The target was the bacterial thiamine biosynthesis protein ThiS.

Target sequence: MNPSSDRITLQVNGEPHTCPPQTRLPQLLERLGLNPRLVAVEYNGEILHRQFWTQTQIQPGDRLEIVTIVGGG

Starting minibinder sequence: ELLVVELKFERINESFAEKLLEVFKEAGYKHVIIRYYYREDGKKIEREKRLEEPGEPDEEPEYLSKEKLWEILSQ

Co-folded model of the target and the binder:
């Protein structure tokens, strides 16, 4: 079987993105240039708490909503 | 406690804000205001969502540092 999925296609904030196979969420954030300490993530309709980020492997067709937390003050 | 969180994002997601409010409610906040931004045709549009428990807040607003927000969202 040919590995035809060099890149996984997903949606981030309504825009198409690609990433390598077996990419986990922290690596995806790094590829997007986002500081993981400054973002909140909704993964396929659910807020994904950070303790689950390292175990979350990106799948084809995933939908992420990522917001940058500016903070109050 | 009153929490005000400003999210810098160019796309509105009302459902995301509602789910985020639930996270803060579970962390023990009773009155939360989440402000977020998006741009439409170059104009910045500001929205907010609120979590208000019955009763009136007795305290002035508390704005959280990014470090505190990180702690809340990490567990």

Nothing here was measured experimentally; all structures and binding effects were computed predictions.

In step 1, the binder with lysine 19 to arginine and leucine 20 to glycine was a weaker predicted hit than the starting design. Neither could be placed reliably on the target, so contacts offered no explanation, though glycine may have destabilized helix 1.

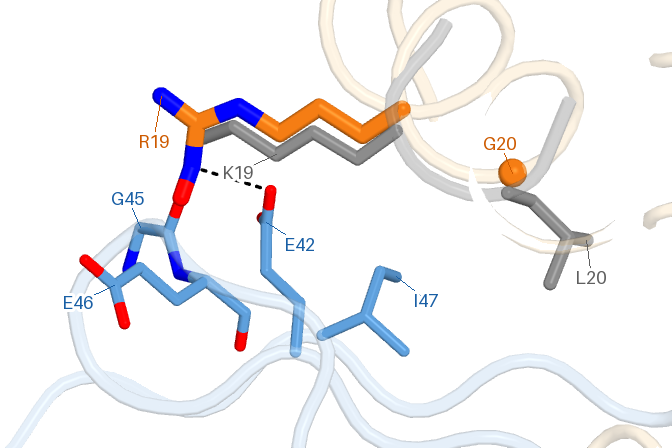
Lysine 19 to arginine and leucine 20 to glycine (old side chains gray, new orange), with target Glu42, Gly45, Glu46 and Ile47 in blue. Here and below, any dashes link polar atoms that lie close in one sampled model; the text follows the consensus of the predictions, so the two can differ.

In step 2, the thing to know about lysine 19 to tyrosine and glutamine 75 to isoleucine was that they weakened the predicted interaction. With these replacements in helix 1 and at the C-terminus, the binding arrangement remained uncertain, leaving the cause unclear.

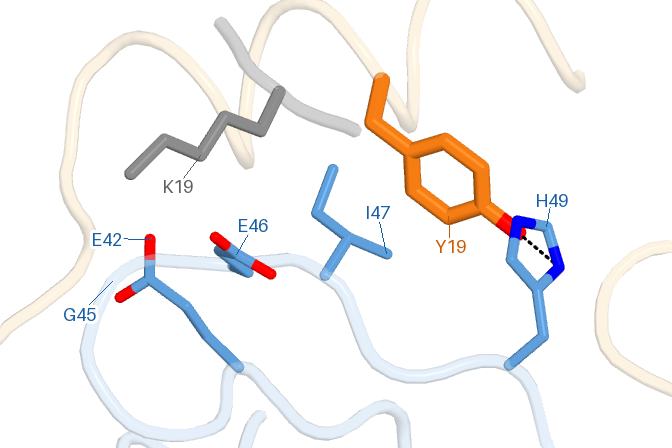
Lysine 19 to tyrosine, with target Glu42, Ile47 and His49.

Given asparagine 13 to aspartate and leucine 73 to isoleucine in step 3, expected binding was diminished. These loop and helix 2 replacements again gave no dependable complex to interpret, and the starting design remained the current lead.

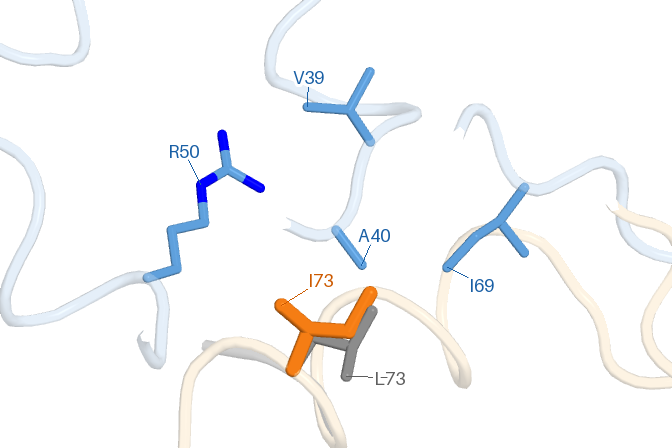
Leucine 73 to isoleucine, with target Val39, Ala40 and Arg50.

Step 4 introduced lysine 8 to leucine, tyrosine 63 to leucine and leucine 69 to phenylalanine; relative to the current lead, predicted binding improved greatly. A well-defined complex appeared. Binder Leu8, in strand 1, formed a backbone hydrogen bond with target Thr68, and loop residue Leu63 rested against target Gly72. In helix 2, Phe69 covered target Leu38, Val39, Ala40 and Ile69, a hydrophobic patch plausibly suited to an aromatic ring. All three were kept, their individual contributions unresolved.

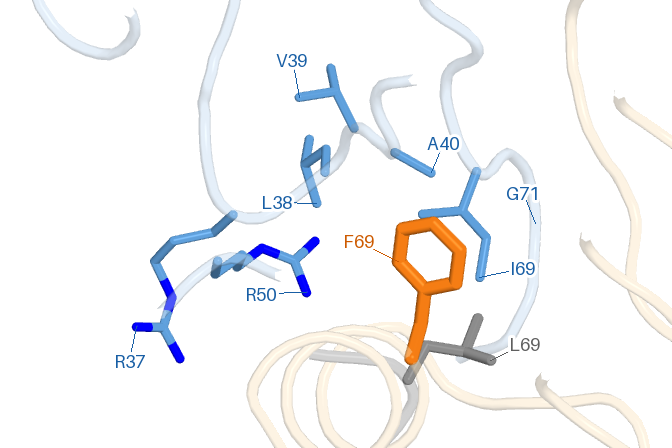
Leucine 69 to phenylalanine, with target Leu38, Val39, Ala40 and Ile69.

As for step 5, leucine 73 to arginine and serine 74 to glutamine, the design ended up binding far worse in the prediction. In helix 2, Leu73 had contacted target Ala40 and shared a backbone hydrogen bond with target Arg50. Arg73 lost both, perhaps because its charge suited neither neighbor. Gln74, like the serine, only grazed the target.

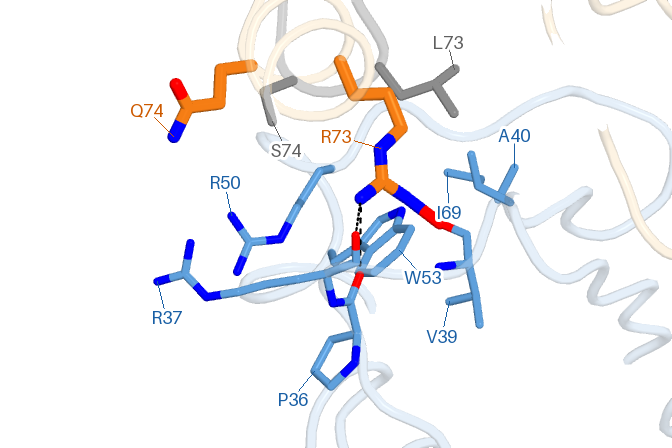
Leucine 73 to arginine and serine 74 to glutamine, with target Ala40 and Arg50.

For leucine 63 to methionine and phenylalanine 69 to valine in step 6, computed binding was lower. Met63 reached target Gly71 as well as Gly72, but Val69 retained only target Ile69, suggesting that valine was too small to span the hydrophobic patch.

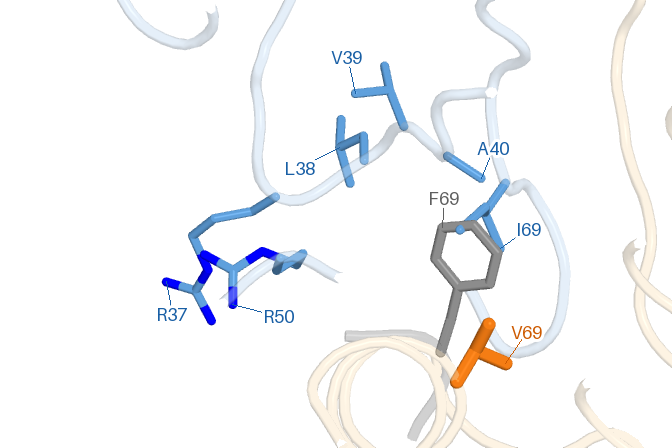
Phenylalanine 69 to valine, with target Leu38, Val39, Ala40 and Ile69.

In step 7, the binder with lysine 66 to glutamate and serine 74 to valine, both in helix 2, was a weaker predicted hit. Glu66 still lay against target Leu38, and Val74 gained a backbone hydrogen bond to target Gln51, so the contacts did not explain the decline.

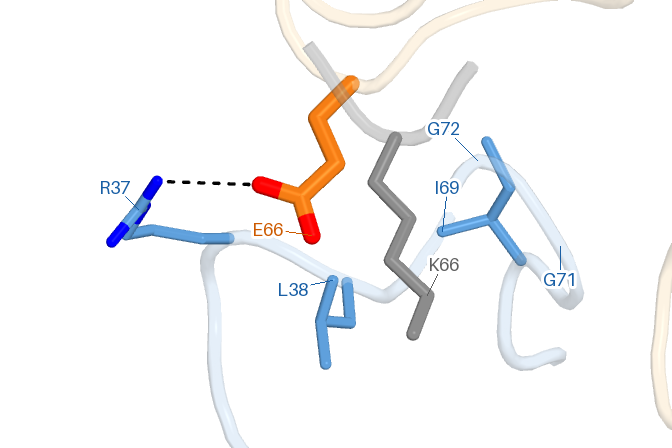
Lysine 66 to glutamate, with target Arg37, Leu38 and Ile69.

In step 8, the main point about phenylalanine 16 to leucine and leucine 64 to isoleucine was that they strengthened the modelled interaction. In helix 1, Phe16 had spread across target residues including Ala40, Glu42, Ile47 and Val67, whereas Leu16 touched only Glu42. Loop residue Ile64 merely brushed target Ile69, where the leucine had sat firmly. Reduced contact did not obviously explain the gain, though the ring may have been crowded. Both were carried forward.

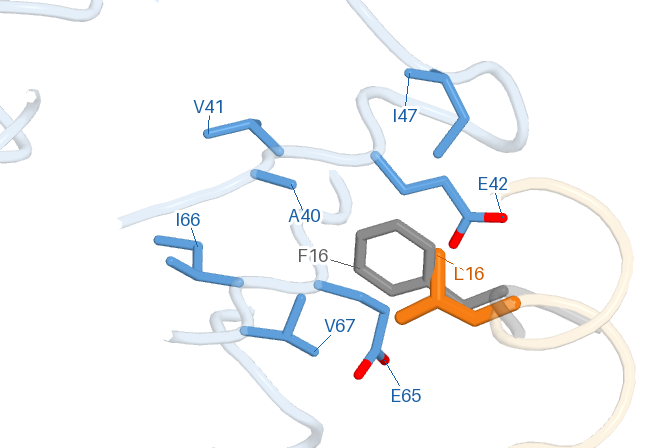
Phenylalanine 16 to leucine, with target Ala40, Glu42, Ile47 and Val67.

Given phenylalanine 9 to tyrosine and phenylalanine 69 to histidine in step 9, expected binding was sharply diminished. Binder Phe9 had contacted target Val67, and Phe69 had met target Val39 and Ile69. The variant could not be placed reliably, possibly because more polar rings suited these nonpolar surfaces poorly.

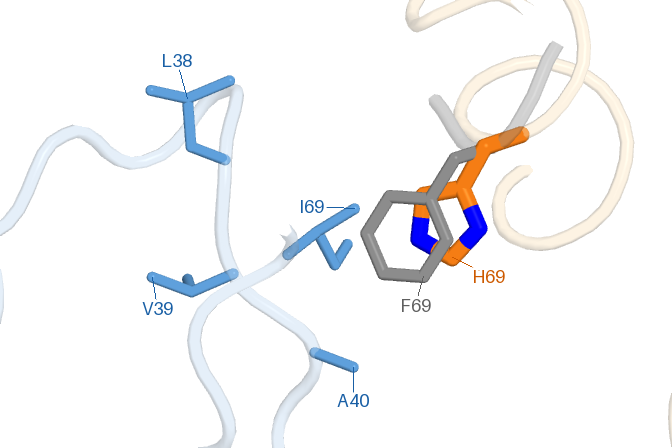
Phenylalanine 69 to histidine, with target Val39 and Ile69.

Step 10 introduced glutamate 62 to lysine and tryptophan 70 to tyrosine; relative to the current lead, predicted binding improved. Loop position 62 made no persistent target contact before or after. In helix 2, Tyr70 gave up the tryptophan's contact with target Pro36 but stayed against Arg37 and Arg50, whose positive groups can interact favorably with aromatic rings. Either replacement could have been responsible, and both were kept.

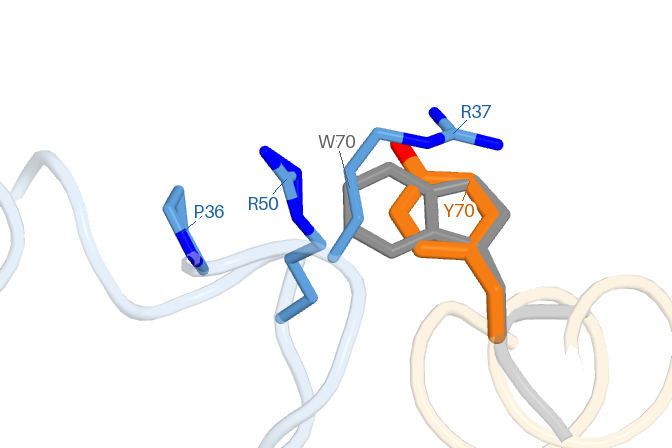
Tryptophan 70 to tyrosine, with target Pro36, Arg37 and Arg50.

As for step 11, leucine 20 to phenylalanine and tyrosine 70 to lysine, the design was predicted to bind worse. Phe20 extended the leucine's contact with target Ile47 to Ala40 and Val67. Lys70 hydrogen-bonded to the backbone of target Arg37 but brought a positive charge close to that arginine. Repulsion may have outweighed the gains, and binder Phe69 and Leu73 also lost hydrophobic contacts.

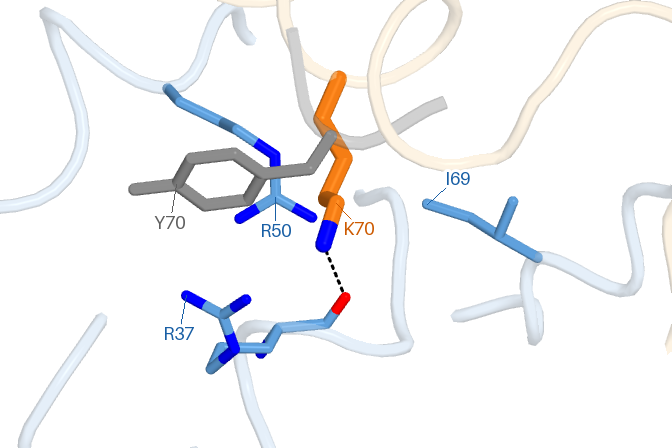
Tyrosine 70 to lysine, with target Arg37 and Arg50.

For glutamate 10 to methionine and lysine 19 to glycine in step 12, computed binding was much lower. Loop residue Glu10 had touched target Asn13, while Lys19 had formed a salt bridge with target Glu42 and a hydrogen bond to the target's Gly45 backbone. Glycine could supply neither side-chain bond, which may partly explain why no clear complex emerged.

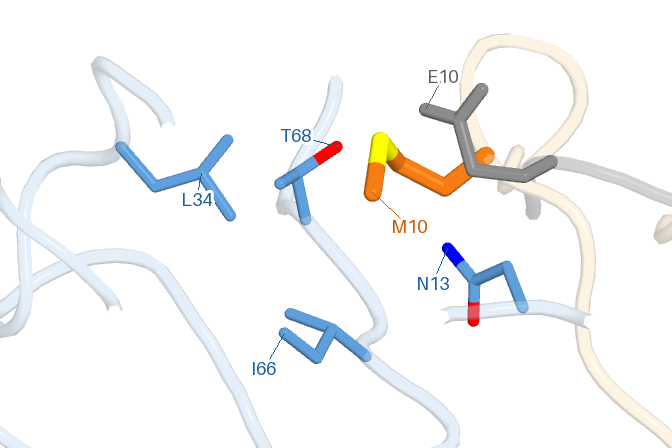
Glutamate 10 to methionine, with target Asn13 and Thr68.

In step 13, the binder with leucine 16 to tyrosine and tyrosine 70 to alanine was a far weaker predicted hit. Its placement became uncertain. Alanine removed the ring that had met target Arg37 and Arg50, and Tyr16 may have been too bulky where leucine had touched target Glu42.

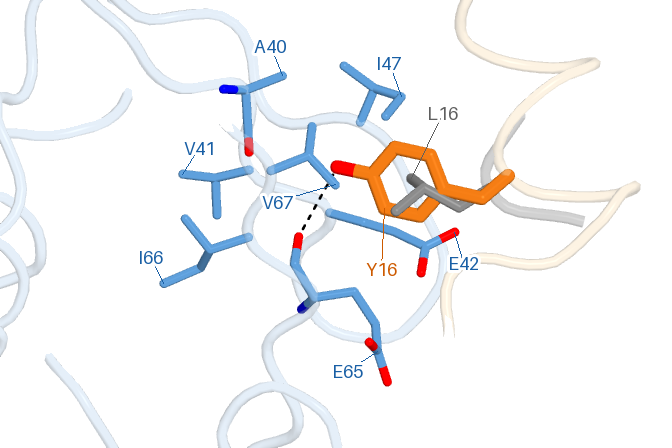
Leucine 16 to tyrosine, with target Glu42, Ile47 and Val67.

In step 14, the thing to note about isoleucine 12 to lysine and leucine 63 to tyrosine was that they strengthened the predicted interaction. Neither new loop residue engaged the target consistently, although Leu63 had contacted target Gly71 and Gly72, so the contacts left the gain unexplained. Both entered the current lead, restoring the original Tyr63.

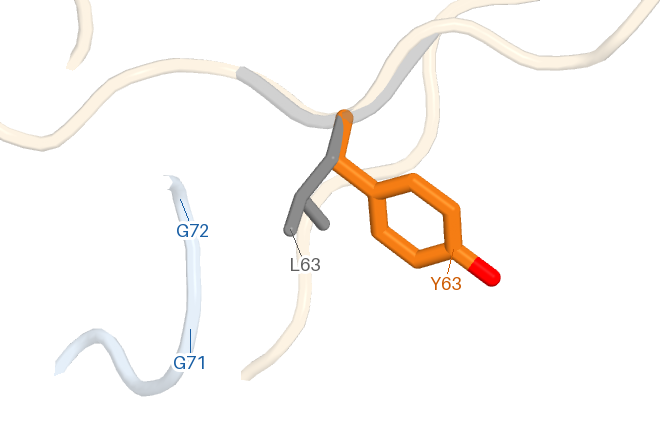
Leucine 63 to tyrosine, with target Gly71 and Gly72.

Given leucine 7 to phenylalanine and phenylalanine 9 to isoleucine in step 15, expected binding was greatly diminished. Phe7 kept target Ile69 and added Val67, which Ile9 also still touched, while binder Lys66 lost target Ile69. These modest shifts hardly accounted for the drop, though redistributing bulk along strand 1 may have spoiled its fit.

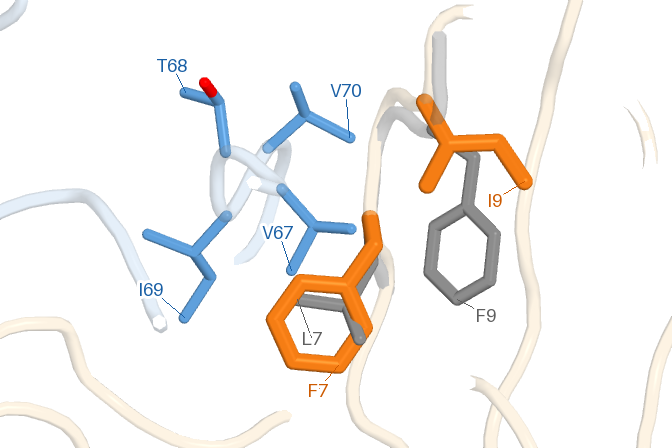
Leucine 7 to phenylalanine and phenylalanine 9 to isoleucine, with target Val67 and Ile69.

Step 16 introduced leucine 8 to isoleucine and glutamate 10 to arginine; relative to the current lead, predicted binding stayed about the same. Ile8 preserved the backbone bond to target Thr68 and added contact with target Val70. Arg10 remained against target Asn13 and hydrogen-bonded to target Thr68. The extra contacts brought no evident benefit, and neither replacement was kept.

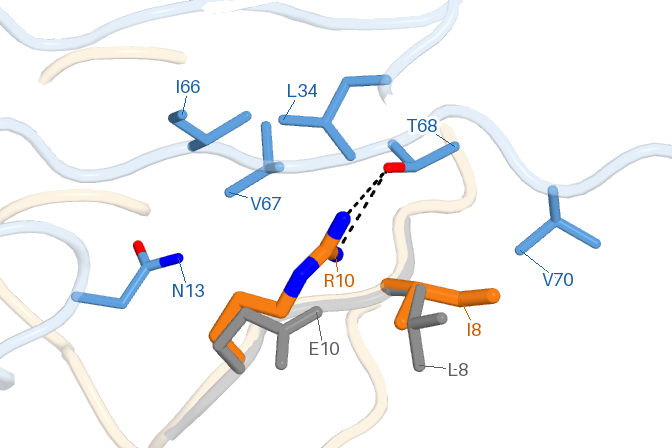
Leucine 8 to isoleucine and glutamate 10 to arginine, with target Asn13, Thr68 and Val70.

The best design came from step 14 and was predicted to bind far better than the start. It carried Leu8, Lys12, Leu16, Lys62, Ile64, Phe69 and Tyr70.

Final sequence: ELLVVELLFERKNESLAEKLLEVFKEAGYKHVIIRYYYREDGKKIEREKRLEEPGEPDEEPKYISKEKFYEILSQ

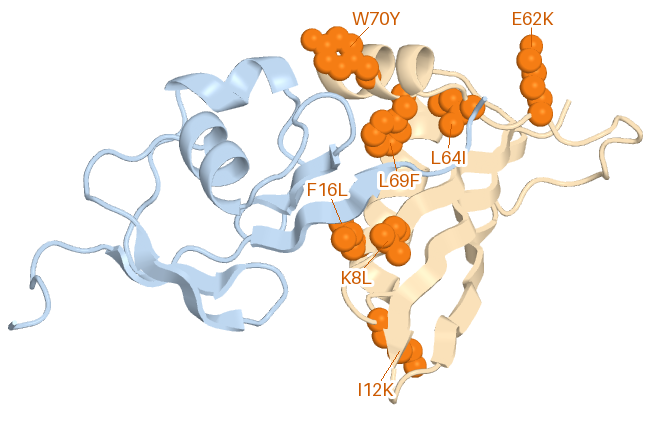
The final complex, with the target pale blue, the binder pale orange and side chains that differ from the start as orange spheres.

Overall, the predictions favored a binder strand paired through the backbones of Glu6 and Leu8 with target Val70 and Thr68, setting hydrophobic Leu7 and Phe9 against target Ile69 and Val67. Positive side chains at binder positions 11 and 19 formed salt bridges with target Glu65 and Glu42. Helix 1 fared best with aliphatic residues: Leu16 beside target Glu42, and Leu20 and Val23 on target Ile47. In helix 2, the favored arrangement put a nonpolar ring at 69 against target Val39 and Ile69, tyrosine at 70 against target Arg37 and Arg50, and leucine at 73 on target Ala40.

The predictions disfavored designs with positive charge at binder positions 70 or 73, a small or polar residue at 69, glycine at 19 or 20, an aromatic ring at 16, or changes to the Leu7 and Phe9 pair. Because replacements always came together, each of these preferences remained an inference.